A walk through minibinder variants against a Pseudonocardia regulatory protein

A histidine stood partway along a helix of the target, a bacterial regulatory protein from Pseudonocardia, next to a run of nonpolar side chains. A 63-residue minibinder lay across this surface. All structures and binding effects described here were computed, not measured.

Target sequence: MADVAKEAGVGRVTVYGHFPSRAELVDAAVVHVLEQVDVALKSVDLHGPPREALARYIRASWEHTGRSLSLVAAAEKELASERIHRLHERLAERPVRVLERGQADGVFSDDLTISWMVAVLHRLIHGAADEVGRANIHPSDAAELIVTTVLRAFAPGRVEV

Starting binder: SDPEDEISDDPDEQFDQIAEALERIKELKREKEENGGEGAEEIDREIRFLRRKLDLLDERYFQ

Modelled complex:
Amino acid sequence: MADVAKEAGVGRVTVYGHFPSRAELVDAAVVHVLEQVDVALKSVDLHGPPREALARYIRASWEHTGRSLSLVAAAEKELASERIHRLHERLAERPVRVLERGQADGVFSDDLTISWMVAVLHRLIHGAADEVGRANIHPSDAAELIVTTVLRAFAPGRVEV
Amino acid sequence: SDPEDEISDDPDEQFDQIAEALERIKELKREKEENGGEGAEEIDREIRFLRRKLDLLDERYFQ
Repeated sequence: MADVAKEAGVGRVTVYGHFPSRAELVDAAVVHVLEQVDVALKSVDLHGPPREALARYIRASWEHTGRSLSLVAAAEKELASERIHRLHERLAERPVRVLERGQADGVFSDDLTISWMVAVLHRLIHGAADEVGRANIHPSDAAELIVTTVLRAFAPGRVEV
Repeated sequence: SDPEDEISDDPDEQFDQIAEALERIKELKREKEENGGEGAEEIDREIRFLRRKLDLLDERYFQ
């Protein structure tokens, strides 16, 4: 690697010139994708009726996640779970206001904590990605499966067992 | 000017292409921010090209 900067006559080595491992490449690629997802989700209108707002969020989330399924699978193999959690923290807060508004309006259950609802949402999106990667779900069906499941799971009312 | 024409079939070259594209996008974003939006259309066009290239590389390399 040191010879690359010398022969090319460029100072690129000091910033970009060490030879990254596969795990480091996966990490950098995931950071890039999550930044793009974050930017894209900022343009999603989360105002108005909370159920519809949450559905728009889920559909947009899936649209961008679906472009990166191979990378998502690689990340699960190459990166520690703790690192994956830290990378997703910023995205995890986006639906909070919609969920809070839905609870206040009585359209989402108020017997679930916001943190649990966010965790469920995340798990279902990642679970759907895994099922698509295994060819158990067609990618074009996944968003509506996630929406239907989440809206049923968050519906108001008591569960009698 | 089609990013697919630039994609190598060699995994070691694909690795390098991903790394270079990620680094180049970071440089372009920094340049755009520093220039107060001047030349933004041309910078945005290059970023879009590199993102398309990354989408293709990710699917081929990380399979």

The binder's first helix set Phe15 and Ile18 against target Leu25, and Leu22 and Ile25 against that histidine, His32. Its second helix added Phe62 and several hydrogen bonds. Every replacement was made in the binder, on the best design so far, called the template.

Variant 1. The binder bearing Glu59Gln, Phe62Thr and Gln63Leu was predicted to underperform the template badly. No reliable bound arrangement emerged. Phe62 had covered target Val26, Ser70, Leu71 and Ala74, a patch probably too broad for small, polar threonine, though Glu59's hydrogen bond to target Ser70 was also at stake.

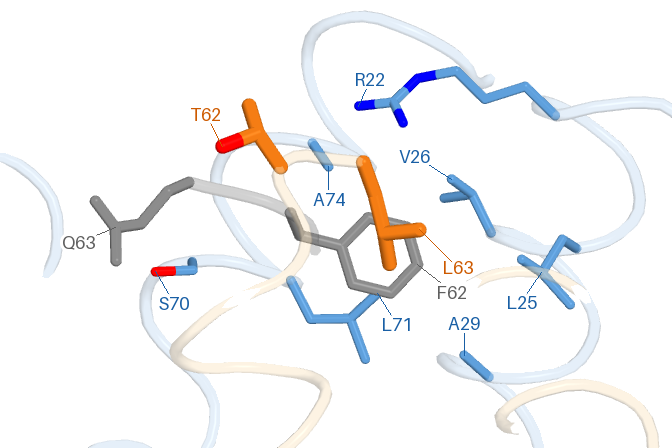
Phe62Thr and Gln63Leu are overlaid on the template's pose near target Val26, Ser70 and Leu71, with old side chains gray, new ones orange and target residues blue. Only one of the repeated predictions is pictured each time, with dashes for its possible hydrogen bonds; some don't hold up in repeat predictions, and the text doesn't count them.

Variant 2. With Glu20Leu, Glu27Ile and Phe62Leu, modelled binding was far weaker than the template's. Again the placement was uncertain. Neither glutamate had steadily touched the target, suggesting that leucine, although hydrophobic, could not substitute for the flat ring at 62.

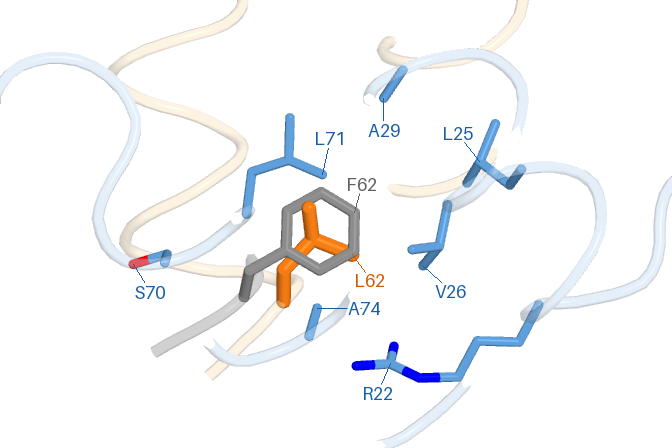
Phe62Leu is shown with target Val26, Ser70, Leu71 and Ala74.

Variant 3. Once Glu20Asp and Arg51Asn went in, the template was outperformed in predicted binding. Arg51 had hydrogen-bonded to target Gln36, whereas the shorter Asn51 bonded to target His32. Asp20 reached target Tyr16, and binder Asp55 gained a salt bridge to target Arg67. Either replacement could have been responsible, and both entered the new template.

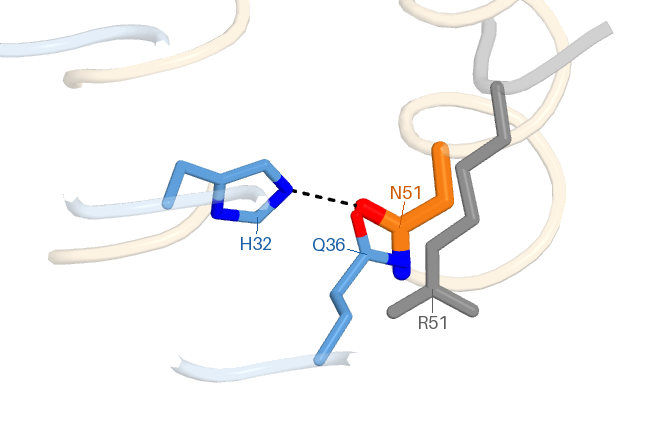
Arg51Asn is shown with target His32 and Gln36.

Variant 4. The Phe15Trp, Asp20Met variant was predicted to engage the target less strongly than the template did. Trp15 kept phenylalanine's contacts with target Phe19, Ser21 and Leu25 and added Arg22, while Met20 let go of target Tyr16. The larger ring touched more, but perhaps fitted less comfortably.

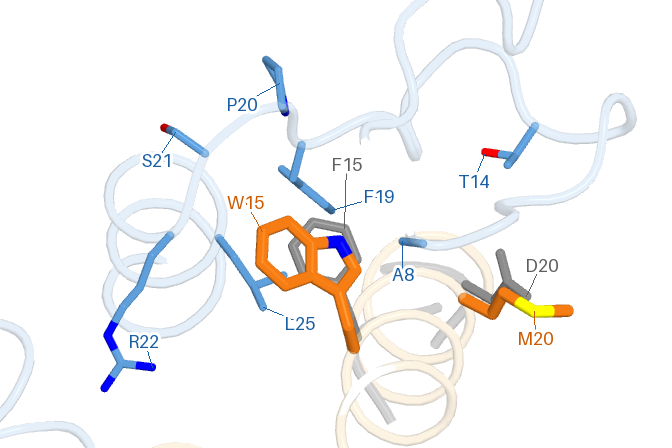
Phe15Trp and Asp20Met are shown with target Phe19, Ser21, Arg22 and Leu25.

Variant 5. Asn51Phe, Asp55Leu and Glu59Asp together sharply weakened predicted affinity. The complex could not be modelled with confidence. The two hydrophobic side chains could make neither the hydrogen bond to target His32 nor the salt bridge to Arg67, and losing both at once plausibly contributed.

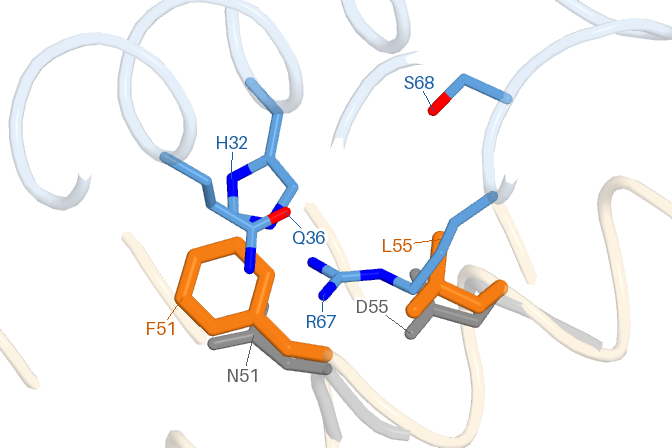
Asn51Phe and Asp55Leu are overlaid on the template's pose near target His32, Gln36 and Arg67.

Variant 6. The binder bearing Phe15Tyr and Leu54Ile fell far below the template in computed binding. Tyr15 hydrogen-bonded to the backbone of target Phe19 and stayed on Leu25, but no longer packed against Phe19 or Ser21. Ile54 pressed on target His32, which leucine had only grazed. The new bond may have been poor compensation for lost packing, though Ile54 could share the blame.

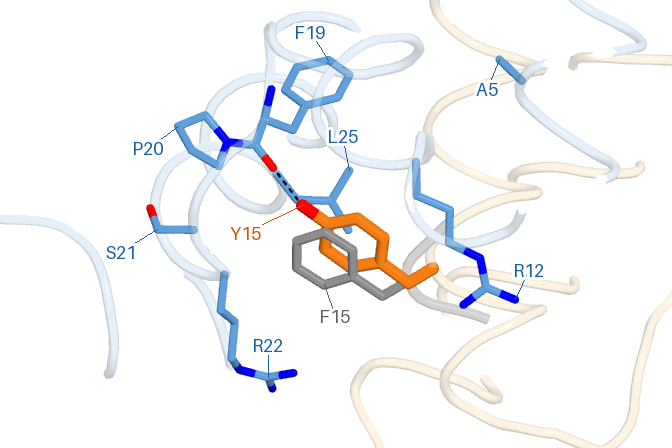
Phe15Tyr is shown with target Phe19, Ser21 and Leu25.

Variant 7. With Asp12Asn, Asp20Lys and Glu59Asn, predicted binding was about as strong as the template's. Position 12 stayed clear of the target and Lys20 left its Tyr16. Asn59 traded hydrogen bonds to target Leu69 and Ser70 for one to the Arg67 backbone, and binder Asp55 lost its salt bridge. These contacts seemed dispensable, but the template was retained.

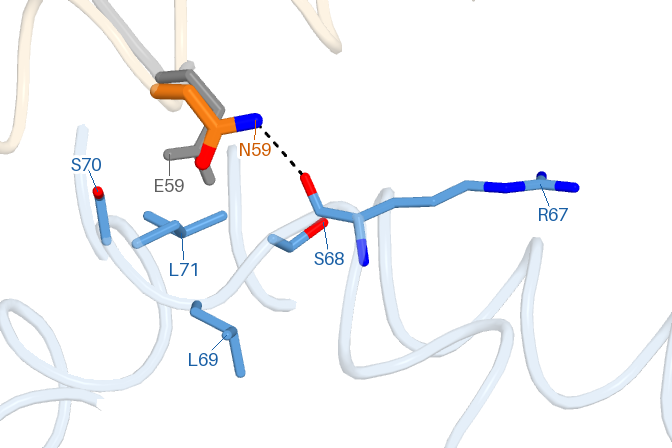
Glu59Asn is shown with target Arg67, Leu69 and Ser70.

Variant 8. After Phe15Arg, Ala19Pro and Tyr61Asp, the template remained by far the better predicted binder. The variant found no dependable position. Arginine brought charge to a nonpolar contact, and proline, which disrupts helices, displaced an alanine resting on target Phe19. Both looked likelier causes than losing Tyr61, which had only brushed target Arg22 and Leu25.

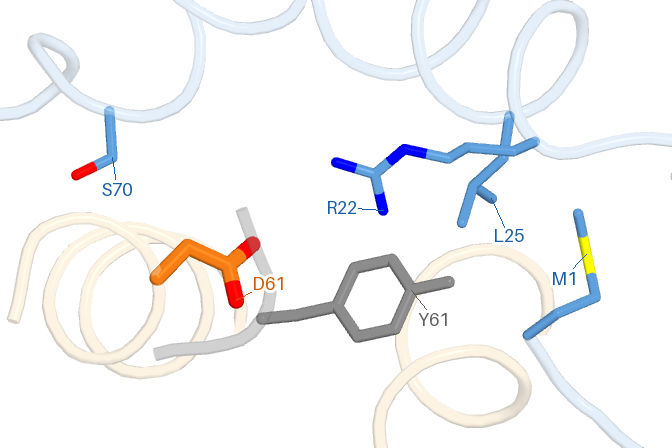
Tyr61Asp is overlaid on the template's pose near target Arg22 and Leu25.

Variant 9. The Asp12Leu, Leu22Phe variant was expected to engage the target far less strongly than the template did. Its docking was unresolved. Position 12 had lacked steady contacts, whereas Leu22 had nestled against target Ala28, Ala29 and His32, where a rigid ring probably did not fit.

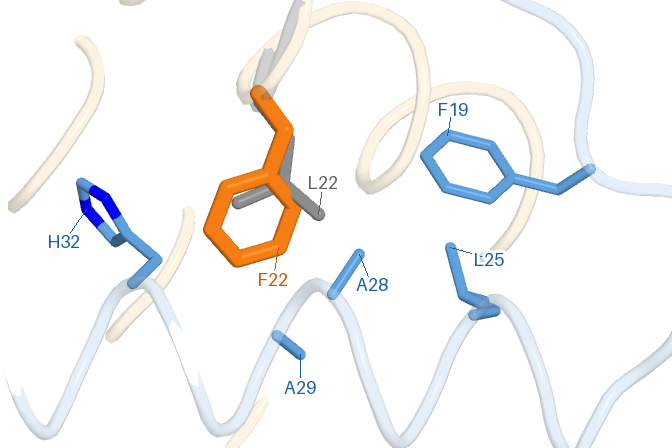
Leu22Phe is overlaid on the template's pose near target Ala28, Ala29 and His32.

Variant 10. Asp20Ser, Lys29Arg and Tyr61Phe left predicted affinity essentially as it was. Arg29 formed a salt bridge with target Glu35, Phe61 settled on target Leu25, and Ser20 lost target Tyr16. Binder Asp58 took over Glu59's bonds to the backbone of target Leu69 and Ser70. Gains and losses may have cancelled, and nothing was carried forward.

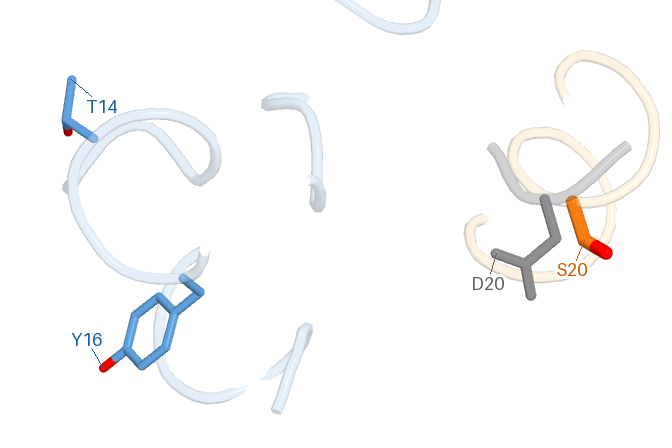
Asp20Ser is shown with target Thr14 and Tyr16.

Variant 11. The binder bearing Asp55Glu, Asp58Tyr and Glu59Ala was predicted to outperform the template. Asp58 had touched only target Leu71, but Tyr58 spanned Ala29, Val33 and Leu71. Glu55 lay against target Arg67 without the salt bridge, and Ala59 gave up the hydrogen bonds around target Ser70. Covering nonpolar surface with a ring plausibly outweighed those losses, although no variant isolated it. All three replacements joined the template.

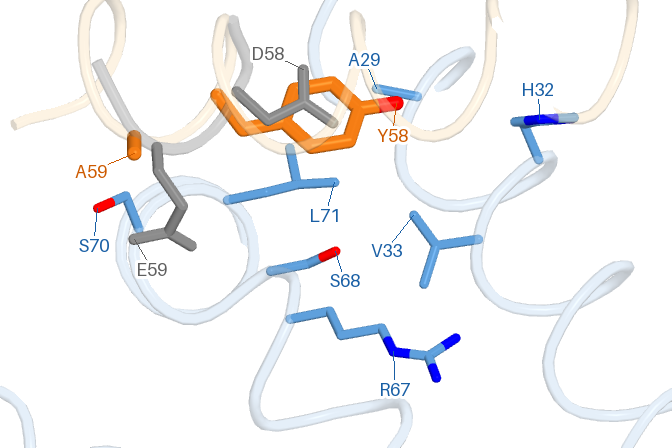
Asp58Tyr and Glu59Ala are shown with target Ala29, Val33, Ser70 and Leu71.

Variant 12. With Glu13Asp, Leu22Gln and Glu23Asp, computed binding was much weaker than the template's. Positions 13 and 23 had no steady contacts before or after. Gln22 kept target Ala28 but lost Ala29 and His32, so a polar amide apparently filled leucine's place poorly. A salt bridge from Glu55 to target Arg67 did not rescue it.

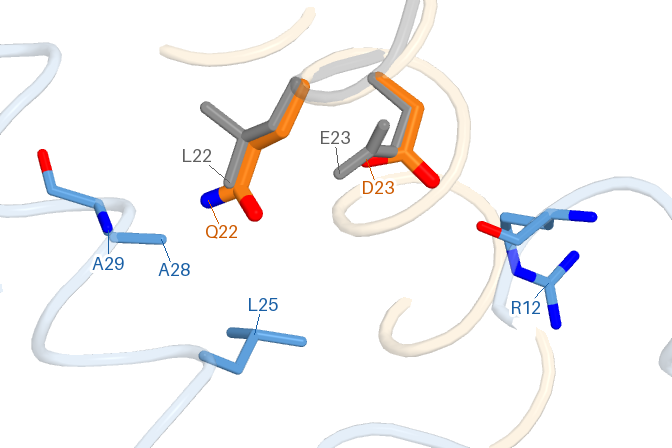
Leu22Gln and Glu23Asp are shown near target Leu25, Ala28 and Ala29, with the template overlaid on the variant's pose.

Variant 13. After Ala19Gly, Glu33Ala and Glu38Ala, the template was roughly matched in predicted binding, and was kept. Both glutamates had been away from the interface. Gly19 only skimmed target Phe19, but binder Phe15 regained contact with that ring, perhaps compensating for the missing methyl group.

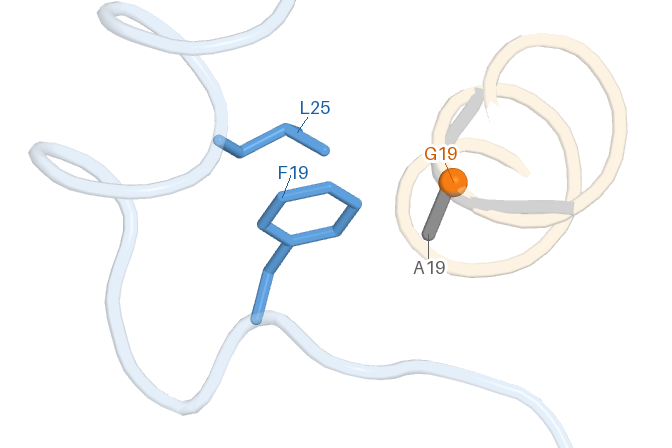
Ala19Gly is shown with target Phe19 and Leu25.

Variant 14. The Glu23Asn, Glu55Tyr, Phe62His variant was predicted to engage the target much less strongly than the template did. Asn23 made only glancing contacts and Tyr55 stayed on target Arg67. His62, however, held none of phenylalanine's partners, and the binder shifted, lifting Ile25 off target His32. A smaller, polar ring seemed unsuited to that largely nonpolar patch.

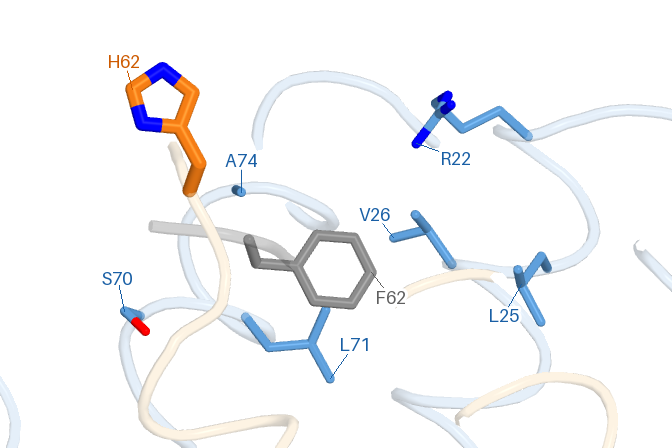
Phe62His is shown with target Arg22, Val26, Ser70, Leu71 and Ala74.

Variant 15. Leu22Val with Lys29Ala greatly weakened predicted affinity. Lys29 had only brushed target His32 and Glu35, so its loss was probably minor. Val22 scarcely reached target Ala28 and His32 and missed Ala29, suggesting that this position needed leucine's length as well as its nonpolar character.

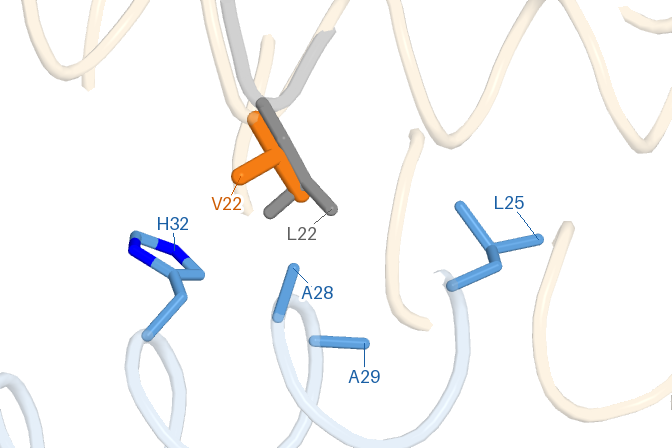
Leu22Val is shown with target Ala28, Ala29 and His32.

Variant 16. The binder bearing Asp20Lys and Leu22Gln trailed the template badly in modelled binding. Gln22 again held only target Ala28, and a new hydrogen bond from Tyr58 to target His32 did not make up for it. Lys20 made no steady contact and had been tolerated in variant 7, which pointed to the glutamine.

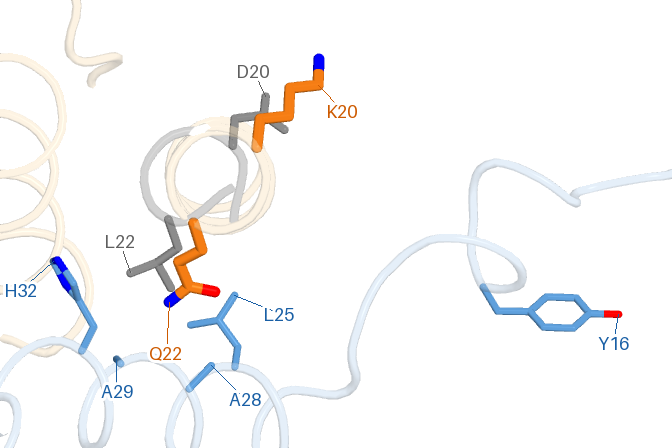
Leu22Gln and Asp20Lys are shown with target Tyr16, Ala28, Ala29 and His32.

Variant 17. With Phe15Trp, Glu55Asp and Ala59Glu, predicted binding was weaker than the template's. Asp55 restored the salt bridge to target Arg67, Glu59 bonded to target Ser70, and Trp15 added target Phe19. These gains did not explain the decline, though tryptophan had also accompanied one in variant 4.

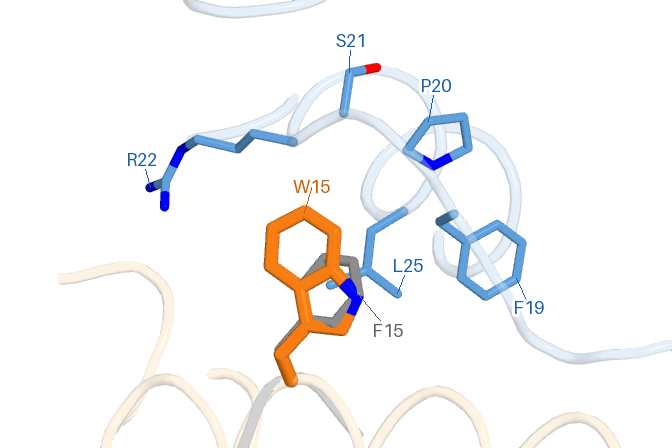
Phe15Trp is shown near target Phe19, Ser21, Arg22 and Leu25, with the template overlaid on the variant's pose.

Variant 18. After Asp16Gln, Ala19Gly and Glu23Ala, the template was about equalled in computed binding, and stayed in place. Gln16 grazed target Val13, while position 23 remained free. As in variant 13, Gly19 loosened its contact with target Phe19 and binder Phe15 picked that ring up.

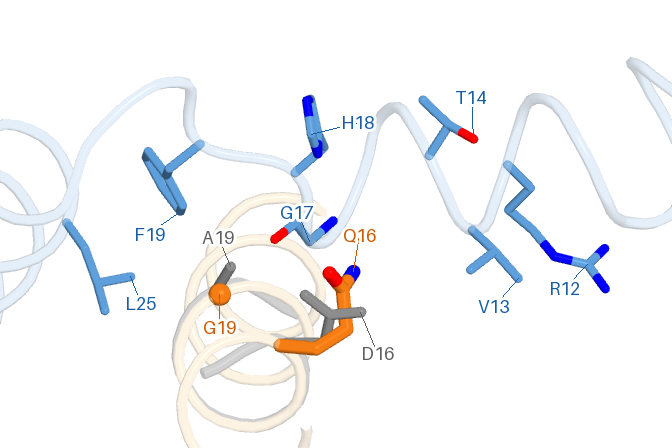
Asp16Gln and Ala19Gly are shown with target Val13, Gly17, Phe19 and Leu25.

Variant 19. The Phe15Trp, Leu22Pro, Ile25Met variant was predicted to engage the target far less strongly than the template did. Met25 preserved the contact with target His32, but Pro22 lost target Ala28 and Ala29, and Trp15 exchanged target Ser21 and Arg22 for Phe19. The binder shifted, possibly because proline distorted its first helix.

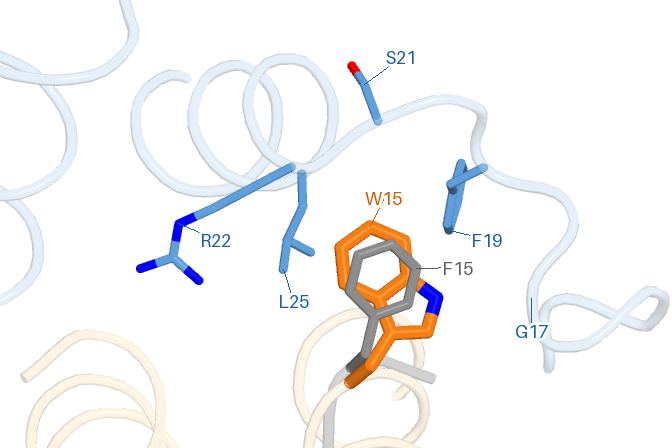
Phe15Trp is shown with target Phe19, Ser21, Arg22 and Leu25.

The best design overall was variant 11, carrying Glu20Asp, Arg51Asn, Asp55Glu, Asp58Tyr and Glu59Ala. Its interface was modelled with confidence, and it was predicted to bind far better than the starting binder.

Final binder: SDPEDEISDDPDEQFDQIADALERIKELKREKEENGGEGAEEIDREIRFLNRKLELLYARYFQ

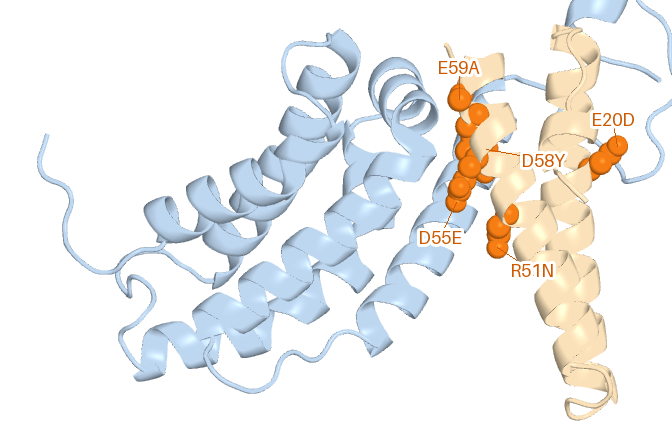
The final complex is shown with the target pale blue, the binder pale orange and side chains that differ from the start as orange spheres.

Because replacements came in groups, each position's preference remained an inference. The predictions favored three well-fitted nonpolar anchors on the binder: phenylalanine at 15 against target Ser21, Arg22 and Leu25; leucine at 22 against target Ala28, Ala29 and His32; and phenylalanine at 62 against target Arg22, Val26, Ser70, Leu71 and Ala74. Binder Ile18 and Ile25 flanked these on target Leu25 and His32. The best design also placed tyrosine at 58 across target Ala29, Val33 and Leu71, and a short amide at 51 to hydrogen-bond with target His32 and Gln36.

Binder positions 20 and 59 tolerated varied side chains, and extra salt bridges or hydrogen bonds did not reliably help. The predictions argued against proline in the first helix, against making 51 and 55 hydrophobic together, and above all against larger, smaller or more polar side chains at 15, 22 and 62.